Start with a tryptophan. It stands on a strand of the target, with two arginines and a serine following it in the chain: a broad aromatic surface beside a run of positive charge. What should a binder place against that?

The target is a DUF3300 domain-containing protein from Chitinophagaceae, and the binder is a three-helix minibinder of 63 residues. Structures and outcomes alike are computed, model-based predictions of binding rather than measurements, so whether any of these designs really binds is unknown.

Target: MKKLMTLLIAATVFTVTANAQVSVSINIGTQPVWGPTGYDHVDYYYLPDADVYYYVPEKVYIYQNGNTWRRSSSLPARYKNIDLYQAHKVVINNVDKPYLNHAQYQKQYASFKGKHDQTPIRDSKEEKYFENRKHPQHSQWVKDHPDQGKGNNGKGNNGKGNNGNGKGNGRH

Starting binder, our first baseline: GLTVDQIIEEGKQYLSQEEVFEVENPHMNYEAAGGKDPEARRKLEAARERLVAEYDRRAAAAQ

The predicted pose of the binder on its target:
């Protein structure tokens, strides 16, 4: 009889879906100045022109040598003709190890090869990007915000790290 | 000693990023092979053993 409540149980089975949660963090300051504006958080870029991934939190490139994947802090010389500022970046968030599904991304985003349709952070006039040390407006921004150079966090209040703008070494 | 995942997550305390890559790269390829390629597993374990020994040596020197 009851089936016992099968119903409820079943319905509740349903409740299984309630476990999802996402913590959203802002990492604008960690994003490279060749990355696109408009994203408060980026885990990975996929670059269709190069078949390269970039993991923003660790600032590393992920690419193939033949059939072997490699992580490196710099791209090999064979990528010297890729203009990171112009190349289209696909933002991939909340996906663990997207390069393990590379064939799907490659197929899905092939139409973006050769597209120069994004504004890089380097070229933005929005002040939130000026805290990045590699942004062209950074030196003027430091002059206009003298307290920010001491590493405020949200201004970046701990140590000298700038929070929200990354303490990149953008001066050159 | 540290497992592969622990080197990836905690290795930077005593290892350089490039040294951590020496474990991350074979780990990535072991996973890409579906976690069943014996040669990829051997390469990963050899890298882990070497980097764990170095991590432990540097941690002990920091005491």

The tryptophan is target W69, followed by R70, R71 and S72. Binder helix 2 lies along this strand. Its N29 packs on T68 and W69, and its side chain hydrogen-bonds to W69's backbone. N25 does similar work one turn away, packing on R70 and bonding to R71's backbone. M28 covers W69, R70, R71 and Y99. Two acids face bases: E24 pairs with R71, and E31 with K97. On helix 1, K12 pairs with target E58.

Each mutant below is compared with the baseline of its moment, and an edit is carried forward only when the mutant becomes the new baseline.

## E24->D, M28->Q, N29->L

Do E24->D, M28->Q and N29->L together improve binding to the target?

Result: No, the prediction is that they make binding worse. All three positions sit on helix 2 over the strand. In the baseline, E24 pairs with R71, M28 spreads over W69 and its neighbours, and N29 holds W69's backbone. The mutant has no reliably placed interface to compare. Leucine cannot make N29's side-chain hydrogen bond, which may contribute, but three edits arrive at once and none can be singled out. The baseline stays.

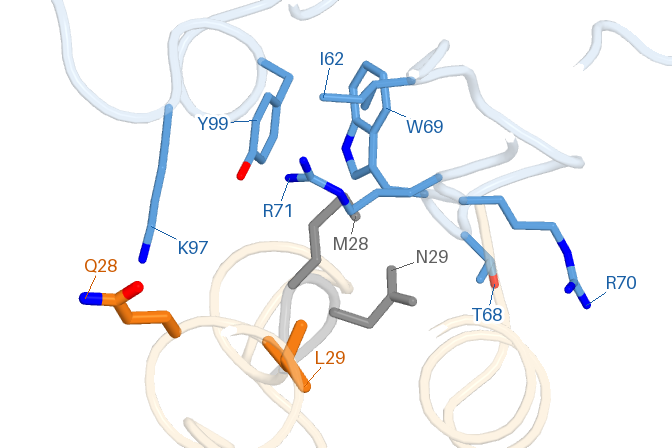
Binder edits M28->Q and N29->L near target W69, R70, R71 and Y99, with the old side chains gray, the new ones orange and the target's residues blue. Each close-up shows one of several predicted models, with close polar atoms joined by dashes; the description keeps to bonds found in a majority of the models.

## R48->Q

Could R48->Q give the binder a tighter hold on the target?

Result: No, the predicted hold stays similar. R48 is on helix 3 and has no steady contact with the target in the baseline. The edit removes a positive charge, but from a place where that charge does no visible work at the interface, which probably explains the small effect. The baseline keeps R48.

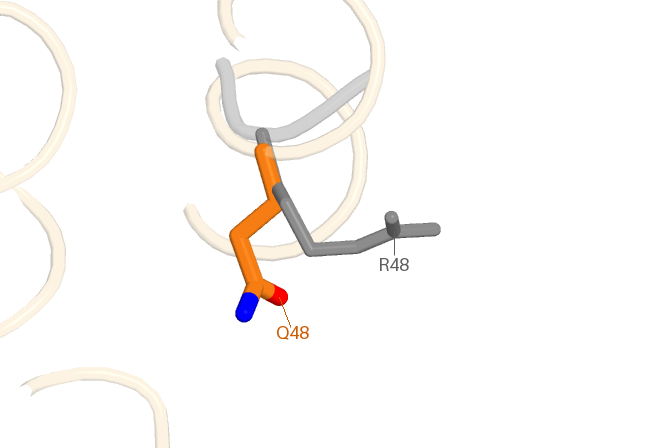
Binder edit R48->Q on helix 3, with no target residue close enough to be drawn.

## E31->L

True or false: E31->L makes the binder a weaker binder of the target.

Result: True, it is predicted to become weaker. E31, late in helix 2, packs on target K97 and L100 and forms a salt bridge with K97. Leucine could still suit L100, but it has no charge to offer the lysine, and that loss is the likely reason. The mutant's own contacts are too uncertain to read. E31 stays.

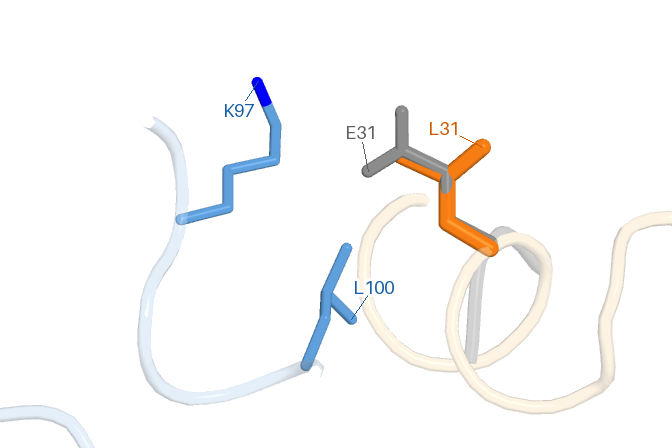
Binder edit E31->L beside target K97 and L100.

## A32->L

I wonder if you could help me understand the effect of A32->L on how well the binder recognises the target.

Result: Recognition improves, according to the prediction. A32 is next to E31 on helix 2, and in the baseline it only grazes target W69 and L100. The leucine packs on both. A larger nonpolar side chain against an aromatic and an aliphatic residue is a plausible source of the gain. L32 is carried forward, and this mutant is the new baseline.

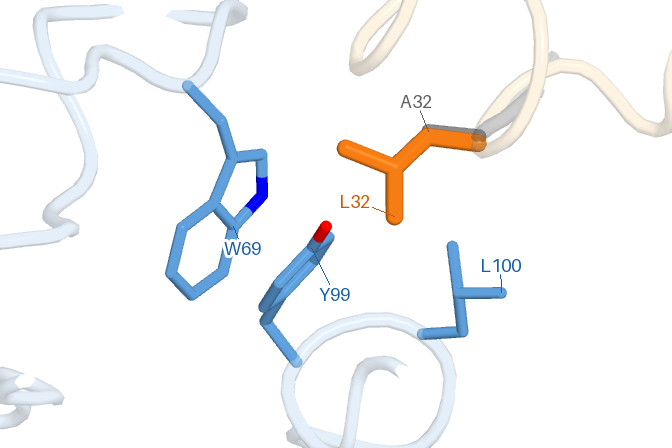
Binder edit A32->L beside target W69, Y99 and L100.

## E31->Q

Would E31->Q make the binder better?

Result: Probably not; it looks far worse in the prediction. With L32 now in the baseline, E31 still packs on K97 and keeps its salt bridge. Glutamine is close to glutamate in size but neutral. That makes this a pointed test of charge, and its loss opposite a lysine is the likely cause. The mutant's interface cannot be placed with confidence. E31 stays.

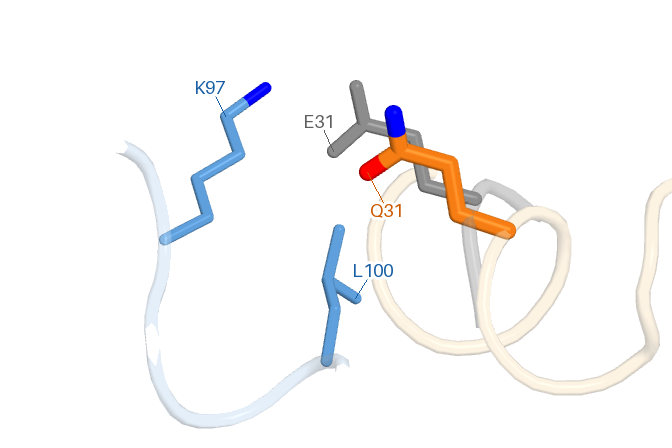
Binder edit E31->Q beside target K97 and L100.

## E31->I

Does E31->I improve binding to the target?

Result: No, it makes predicted binding much worse. The baseline contact is the same one, E31 against K97. Isoleucine is nonpolar and, like leucine and glutamine before it, cannot pair with the lysine's charge. All three neutral replacements fall short, which fits a need for an acid here. Again the model settles on no dependable pose, and the baseline is unchanged.

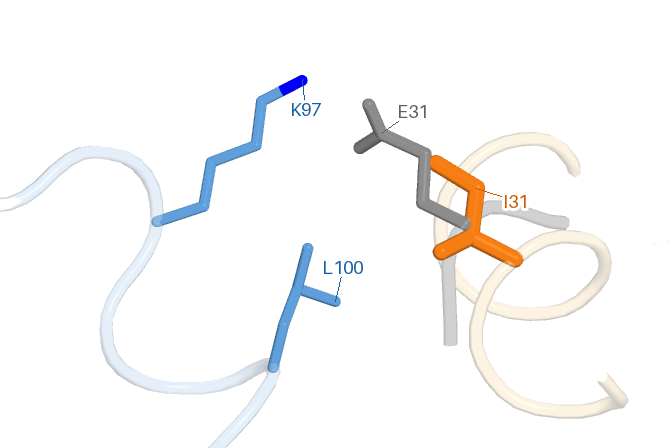
Binder edit E31->I beside target K97 and L100.

## E24->W

Could E24->W give the binder a tighter hold on the target?

Result: No, a much looser hold is predicted. E24 sits on helix 2 and packs on target R71. An aromatic ring can sometimes lie well against an arginine, so the idea is not absurd. But tryptophan is far bulkier than glutamate and gives up the negative charge; either could be to blame. No trustworthy contacts emerge to decide between them. E24 stays.

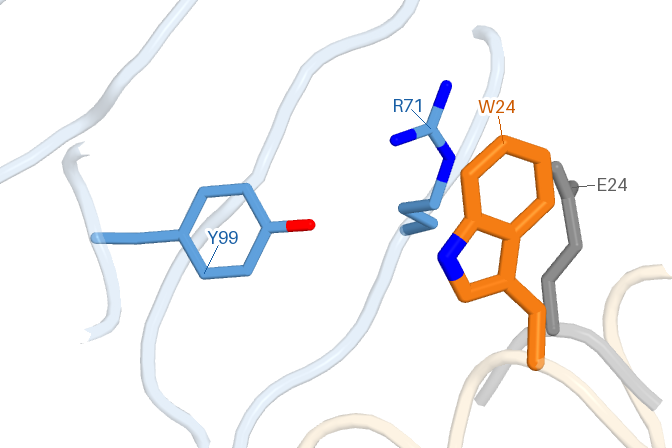
Binder edit E24->W beside target R71 and Y99.

## N25->D, R48->Q

True or false: N25->D with R48->Q makes the binder a weaker binder of the target.

Result: True, the prediction has it becoming weaker. N25's side chain bonds to the backbone of target R71 while packing on R70; R48 touches nothing steadily. An aspartate between two arginines sounds attractive, so the contacts give no ready explanation, and the mutant's pose is too uncertain to supply one. R48->Q was about neutral alone, though in an earlier baseline. Neither edit is kept.

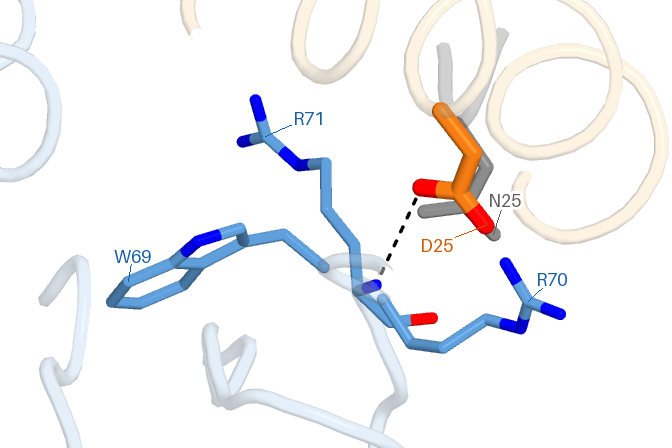
Binder edit N25->D beside target W69, R70 and R71.

## N25->D, H27->L, R48->Q

I wonder if you could help me understand the effect of N25->D, H27->L and R48->Q together on how well the binder recognises the target.

Result: Recognition improves in the prediction. D25 keeps what N25 had: packing on R70 and a side-chain hydrogen bond to R71's backbone. E24's backbone also gains a hydrogen bond to R71. The previous mutant differs only by lacking H27->L, so leucine at 27 tips the balance in this setting. Yet H27 and L27 alike merely brush target K97, so the contacts don't show how. D25, L27 and Q48 all join the baseline.

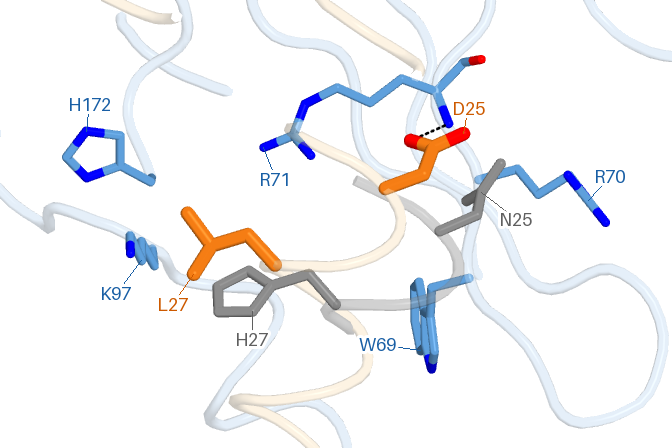
Binder edits N25->D and H27->L near target W69, R70, R71, K97 and H172.

## E9->A, D25->N

Would E9->A with D25->N make the binder better?

Result: Probably not; it looks worse in the prediction. E9, on helix 1, has no steady contact before or after. N25 recovers the same packing on R70 and the same bond to R71's backbone, but the hydrogen bond from E24's backbone to R71 disappears. Asparagine also lacks aspartate's charge beside those arginines, which may matter. With two edits together, the blame can't be assigned. E9 and D25 stay.

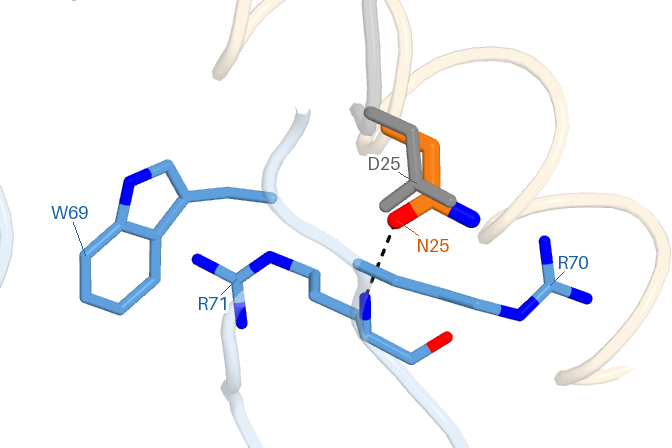
Binder edit D25->N beside target W69, R70 and R71.

## E24->Y

Does E24->Y improve binding to the target?

Result: No, it makes predicted binding much worse. In this baseline E24 packs on R71, forms a salt bridge with it, and adds a backbone hydrogen bond. Tyrosine, like tryptophan earlier, is a larger, neutral aromatic. Both are predicted to fail badly, consistent with a place that wants a negative charge, a smaller side chain, or both. The new contacts can't be read reliably. E24 remains.

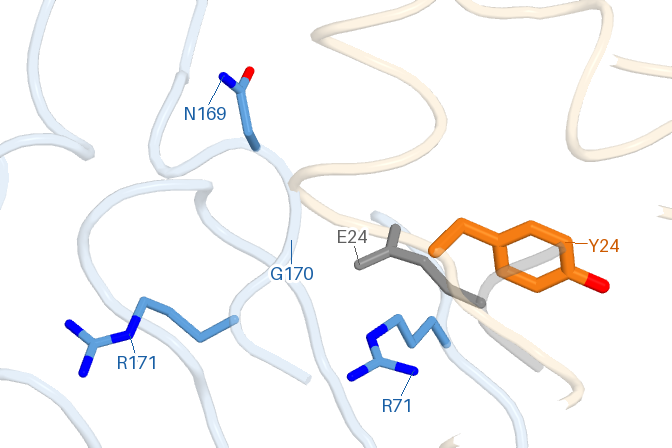
Binder edit E24->Y near target R71, N169, G170 and R171.

## Y14->R

Could Y14->R give the binder a tighter hold on the target?

Result: Yes, a tighter hold is predicted. Y14, at the end of helix 1, has no steady contact, and R14 does little more than graze target L8. The larger change is in the pose, which shifts: binder L2 now packs on T6 and I9, and I7 packs on M5. Those added nonpolar contacts, rather than the arginine's own touch, are the likelier source of the gain. R14 enters the baseline.

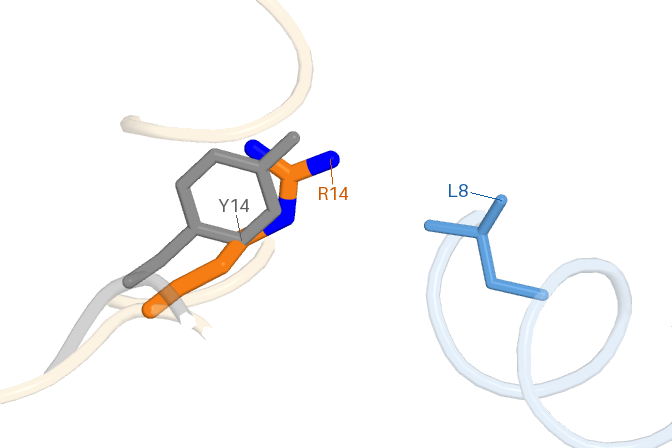
Binder edit Y14->R near target L8, with the earlier binder laid onto the new pose.

## D5->L, K12->P, E31->D

True or false: D5->L, K12->P and E31->D together make the binder a weaker binder of the target.

Result: True, it is predicted to become far weaker. D5 only brushes K97, K12 pairs with target E58, and E31 pairs with K97. Proline cannot form K12's salt bridge and tends to disrupt a helix, so it is a reasonable suspect. E31->D keeps the charge on a shorter side chain, but this bundle can't tell us how that fares alone. No pose is dependable, and the baseline holds.

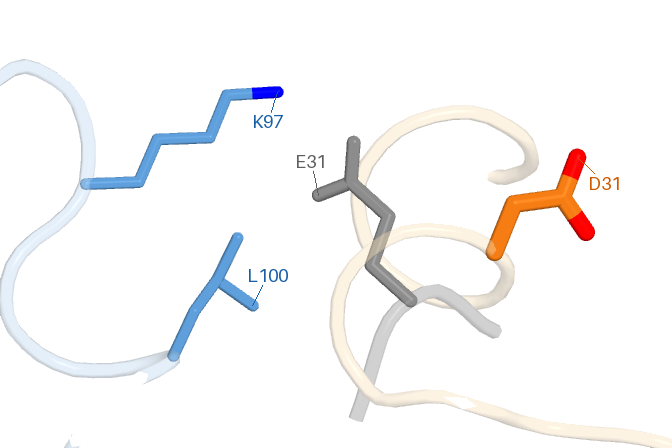
Binder edit E31->D beside target K97 and L100.

## A40->L

I wonder if you could help me understand the effect of A40->L on how well the binder recognises the target.

Result: Recognition suffers badly in the prediction. Residue 40 is on helix 3 and has no steady target contact as alanine or as leucine. Even so, the pose shifts, and helix 1's end of the interface loses contacts: L2 with T6, I7 with M5, E10 with I9. The bulkier side chain may disturb how the binder sits, an indirect effect. A40 stays.

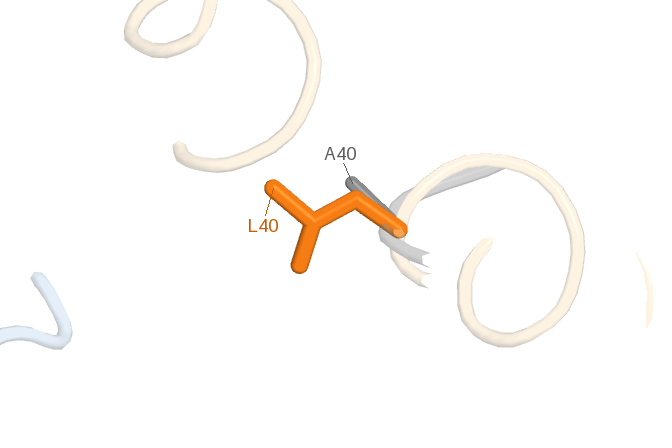
Binder edit A40->L on helix 3, with the earlier binder laid onto the new pose and no target residue close enough to be drawn.

## Q13->K, L32->A

Would Q13->K with L32->A make the binder better?

Result: Probably, yes, says the prediction. K13, on helix 1, gains a hydrogen bond to target T12, where Q13 had no steady contact. Meanwhile A32 slips back to grazing W69 and L100, and two links to R71 go: E24's backbone bond and D25's salt bridge. The new bond may outweigh those losses, but the edits were not separated. K13 and A32 are carried forward in the new baseline.

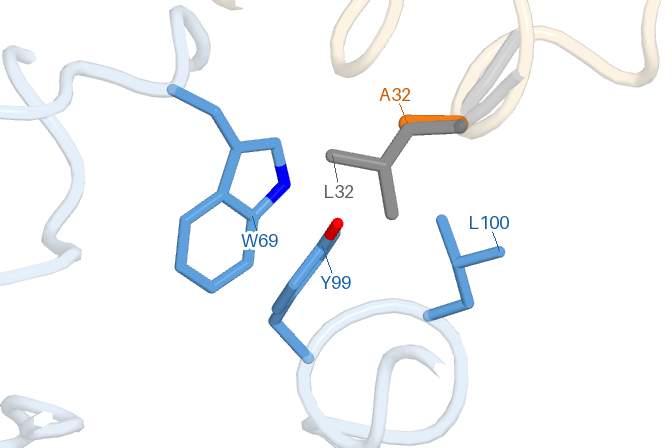
Binder edit L32->A beside target W69, Y99 and L100.

## Q6->W

Does Q6->W improve binding to the target?

Result: No, it makes predicted binding worse. Q6, on helix 1, lightly touches target I9. The tryptophan does find a partner, packing on target F14, but the pose shifts and E10 loses I9 while Y55 loses L8. One new aromatic contact apparently doesn't repay the contacts given up around it. Q6 stays.

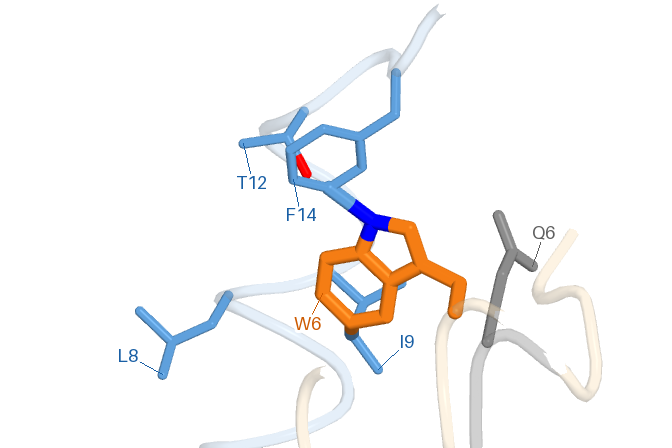
Binder edit Q6->W near target L8, I9, T12 and F14.

## D56->E

Could D56->E give the binder a tighter hold on the target?

Result: No, a looser hold is predicted. D56, on helix 3, packs on target K2, and its side chain hydrogen-bonds to M5's backbone. Glutamate has the same charge but is longer, and here it only skims L4. The pose moves, and E10, V52 and Y55 all lose their packing on M5. Charge alone seems not to be enough; length probably matters too. D56 stays.

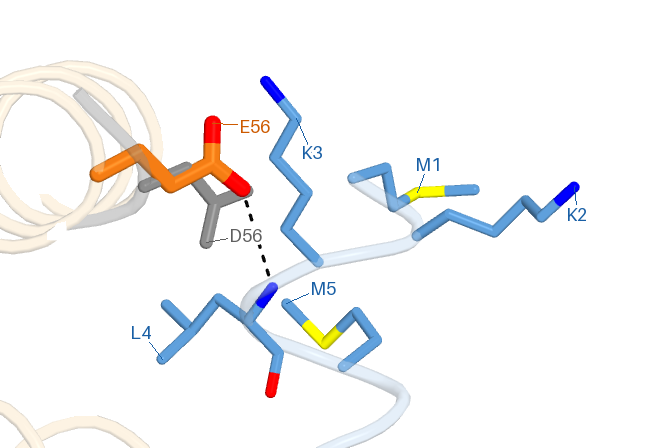
Binder edit D56->E near target M1, K2, K3, L4 and M5.

## N29->Y

True or false: N29->Y makes the binder a weaker binder of the target.

Result: True, much weaker, by the prediction. N29 packs on T68 and W69 and bonds through its side chain to W69's backbone. Tyrosine brings an aromatic ring to the tryptophan, but it is much larger than asparagine and lacks the amide group, so it probably can't replace that compact, polar contact. The mutant's placement is unreliable. N29 stays.

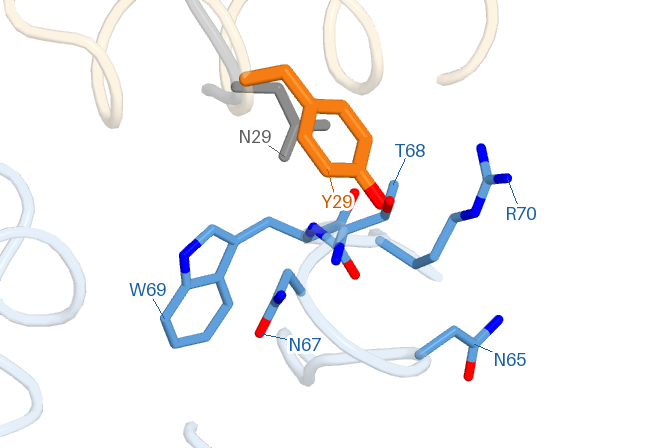
Binder edit N29->Y near target N65, N67, T68, W69 and R70.

## D56->P

I wonder if you could help me understand the effect of D56->P on how well the binder recognises the target.

Result: Recognition suffers greatly in the prediction. The baseline's D56 contacts are as before: packing on K2 and a side-chain bond to M5's backbone. Proline has neither the charge nor the polar side chain to keep that bond, and it fits poorly within a helix. Either could account for the drop, and no confident interface remains to examine. D56 stays, and the baseline stands as the overall best.

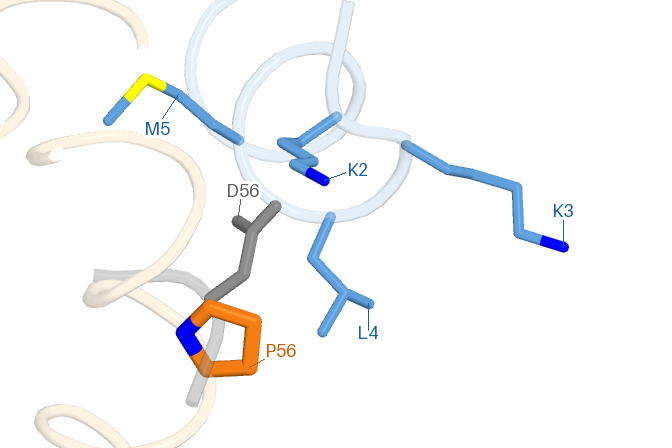
Binder edit D56->P near target K2, K3, L4 and M5.

## What this target wants

The overall best is the mutant that introduced K13 and restored A32. Compared with the starting binder it carries Q13->K, Y14->R, N25->D, H27->L and R48->Q, and it is predicted to be far better.

Final binder: GLTVDQIIEEGKKRLSQEEVFEVEDPLMNYEAAGGKDPEARRKLEAAQERLVAEYDRRAAAAQ

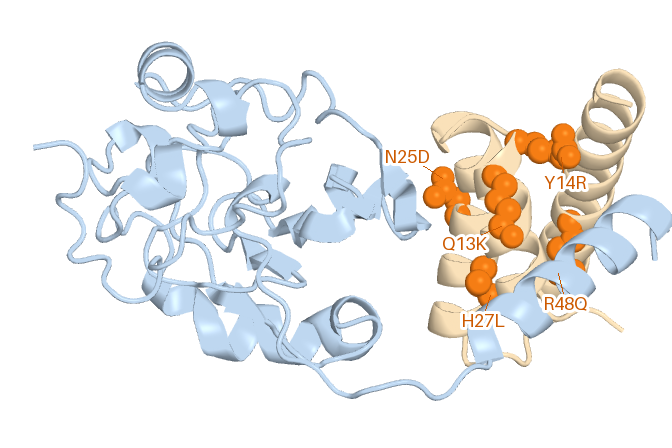
The whole final complex, with the target pale blue, the binder pale orange, and the side chains that differ from the starting binder shown as orange spheres.

So what do the predictions favor? Against W69 and the arginines, a compact polar side chain at 29 that can bond to the strand's backbone; leucine, tested in company, and tyrosine, tested alone, both do worse. At 25, either asparagine or aspartate can make the backbone bond. Aspartate belongs to the best design, but its benefit depends on the company it keeps.

Opposite the bases, keep acids. At 31, leucine, glutamine and isoleucine all lose out facing K97; aspartate remains unresolved. At 24, avoid large aromatics beside R71. At 56, aspartate is favored over both glutamate and proline near K2 and M5.

Around target M5, L8 and I9, favor nonpolar contacts such as those of L2, I7, V52 and Y55, and be wary of edits that shift the pose and cost them, as Q6->W, A40->L and D56->E do. K12 facing E58 and K13 facing T12 look useful, though neither was tested alone.

Position 32 stays open: leucine helps in one baseline, yet returning to alanine alongside K13 helps in another. And residues without direct contact still deserve care. R48->Q barely matters, while A40->L is predicted to be very costly.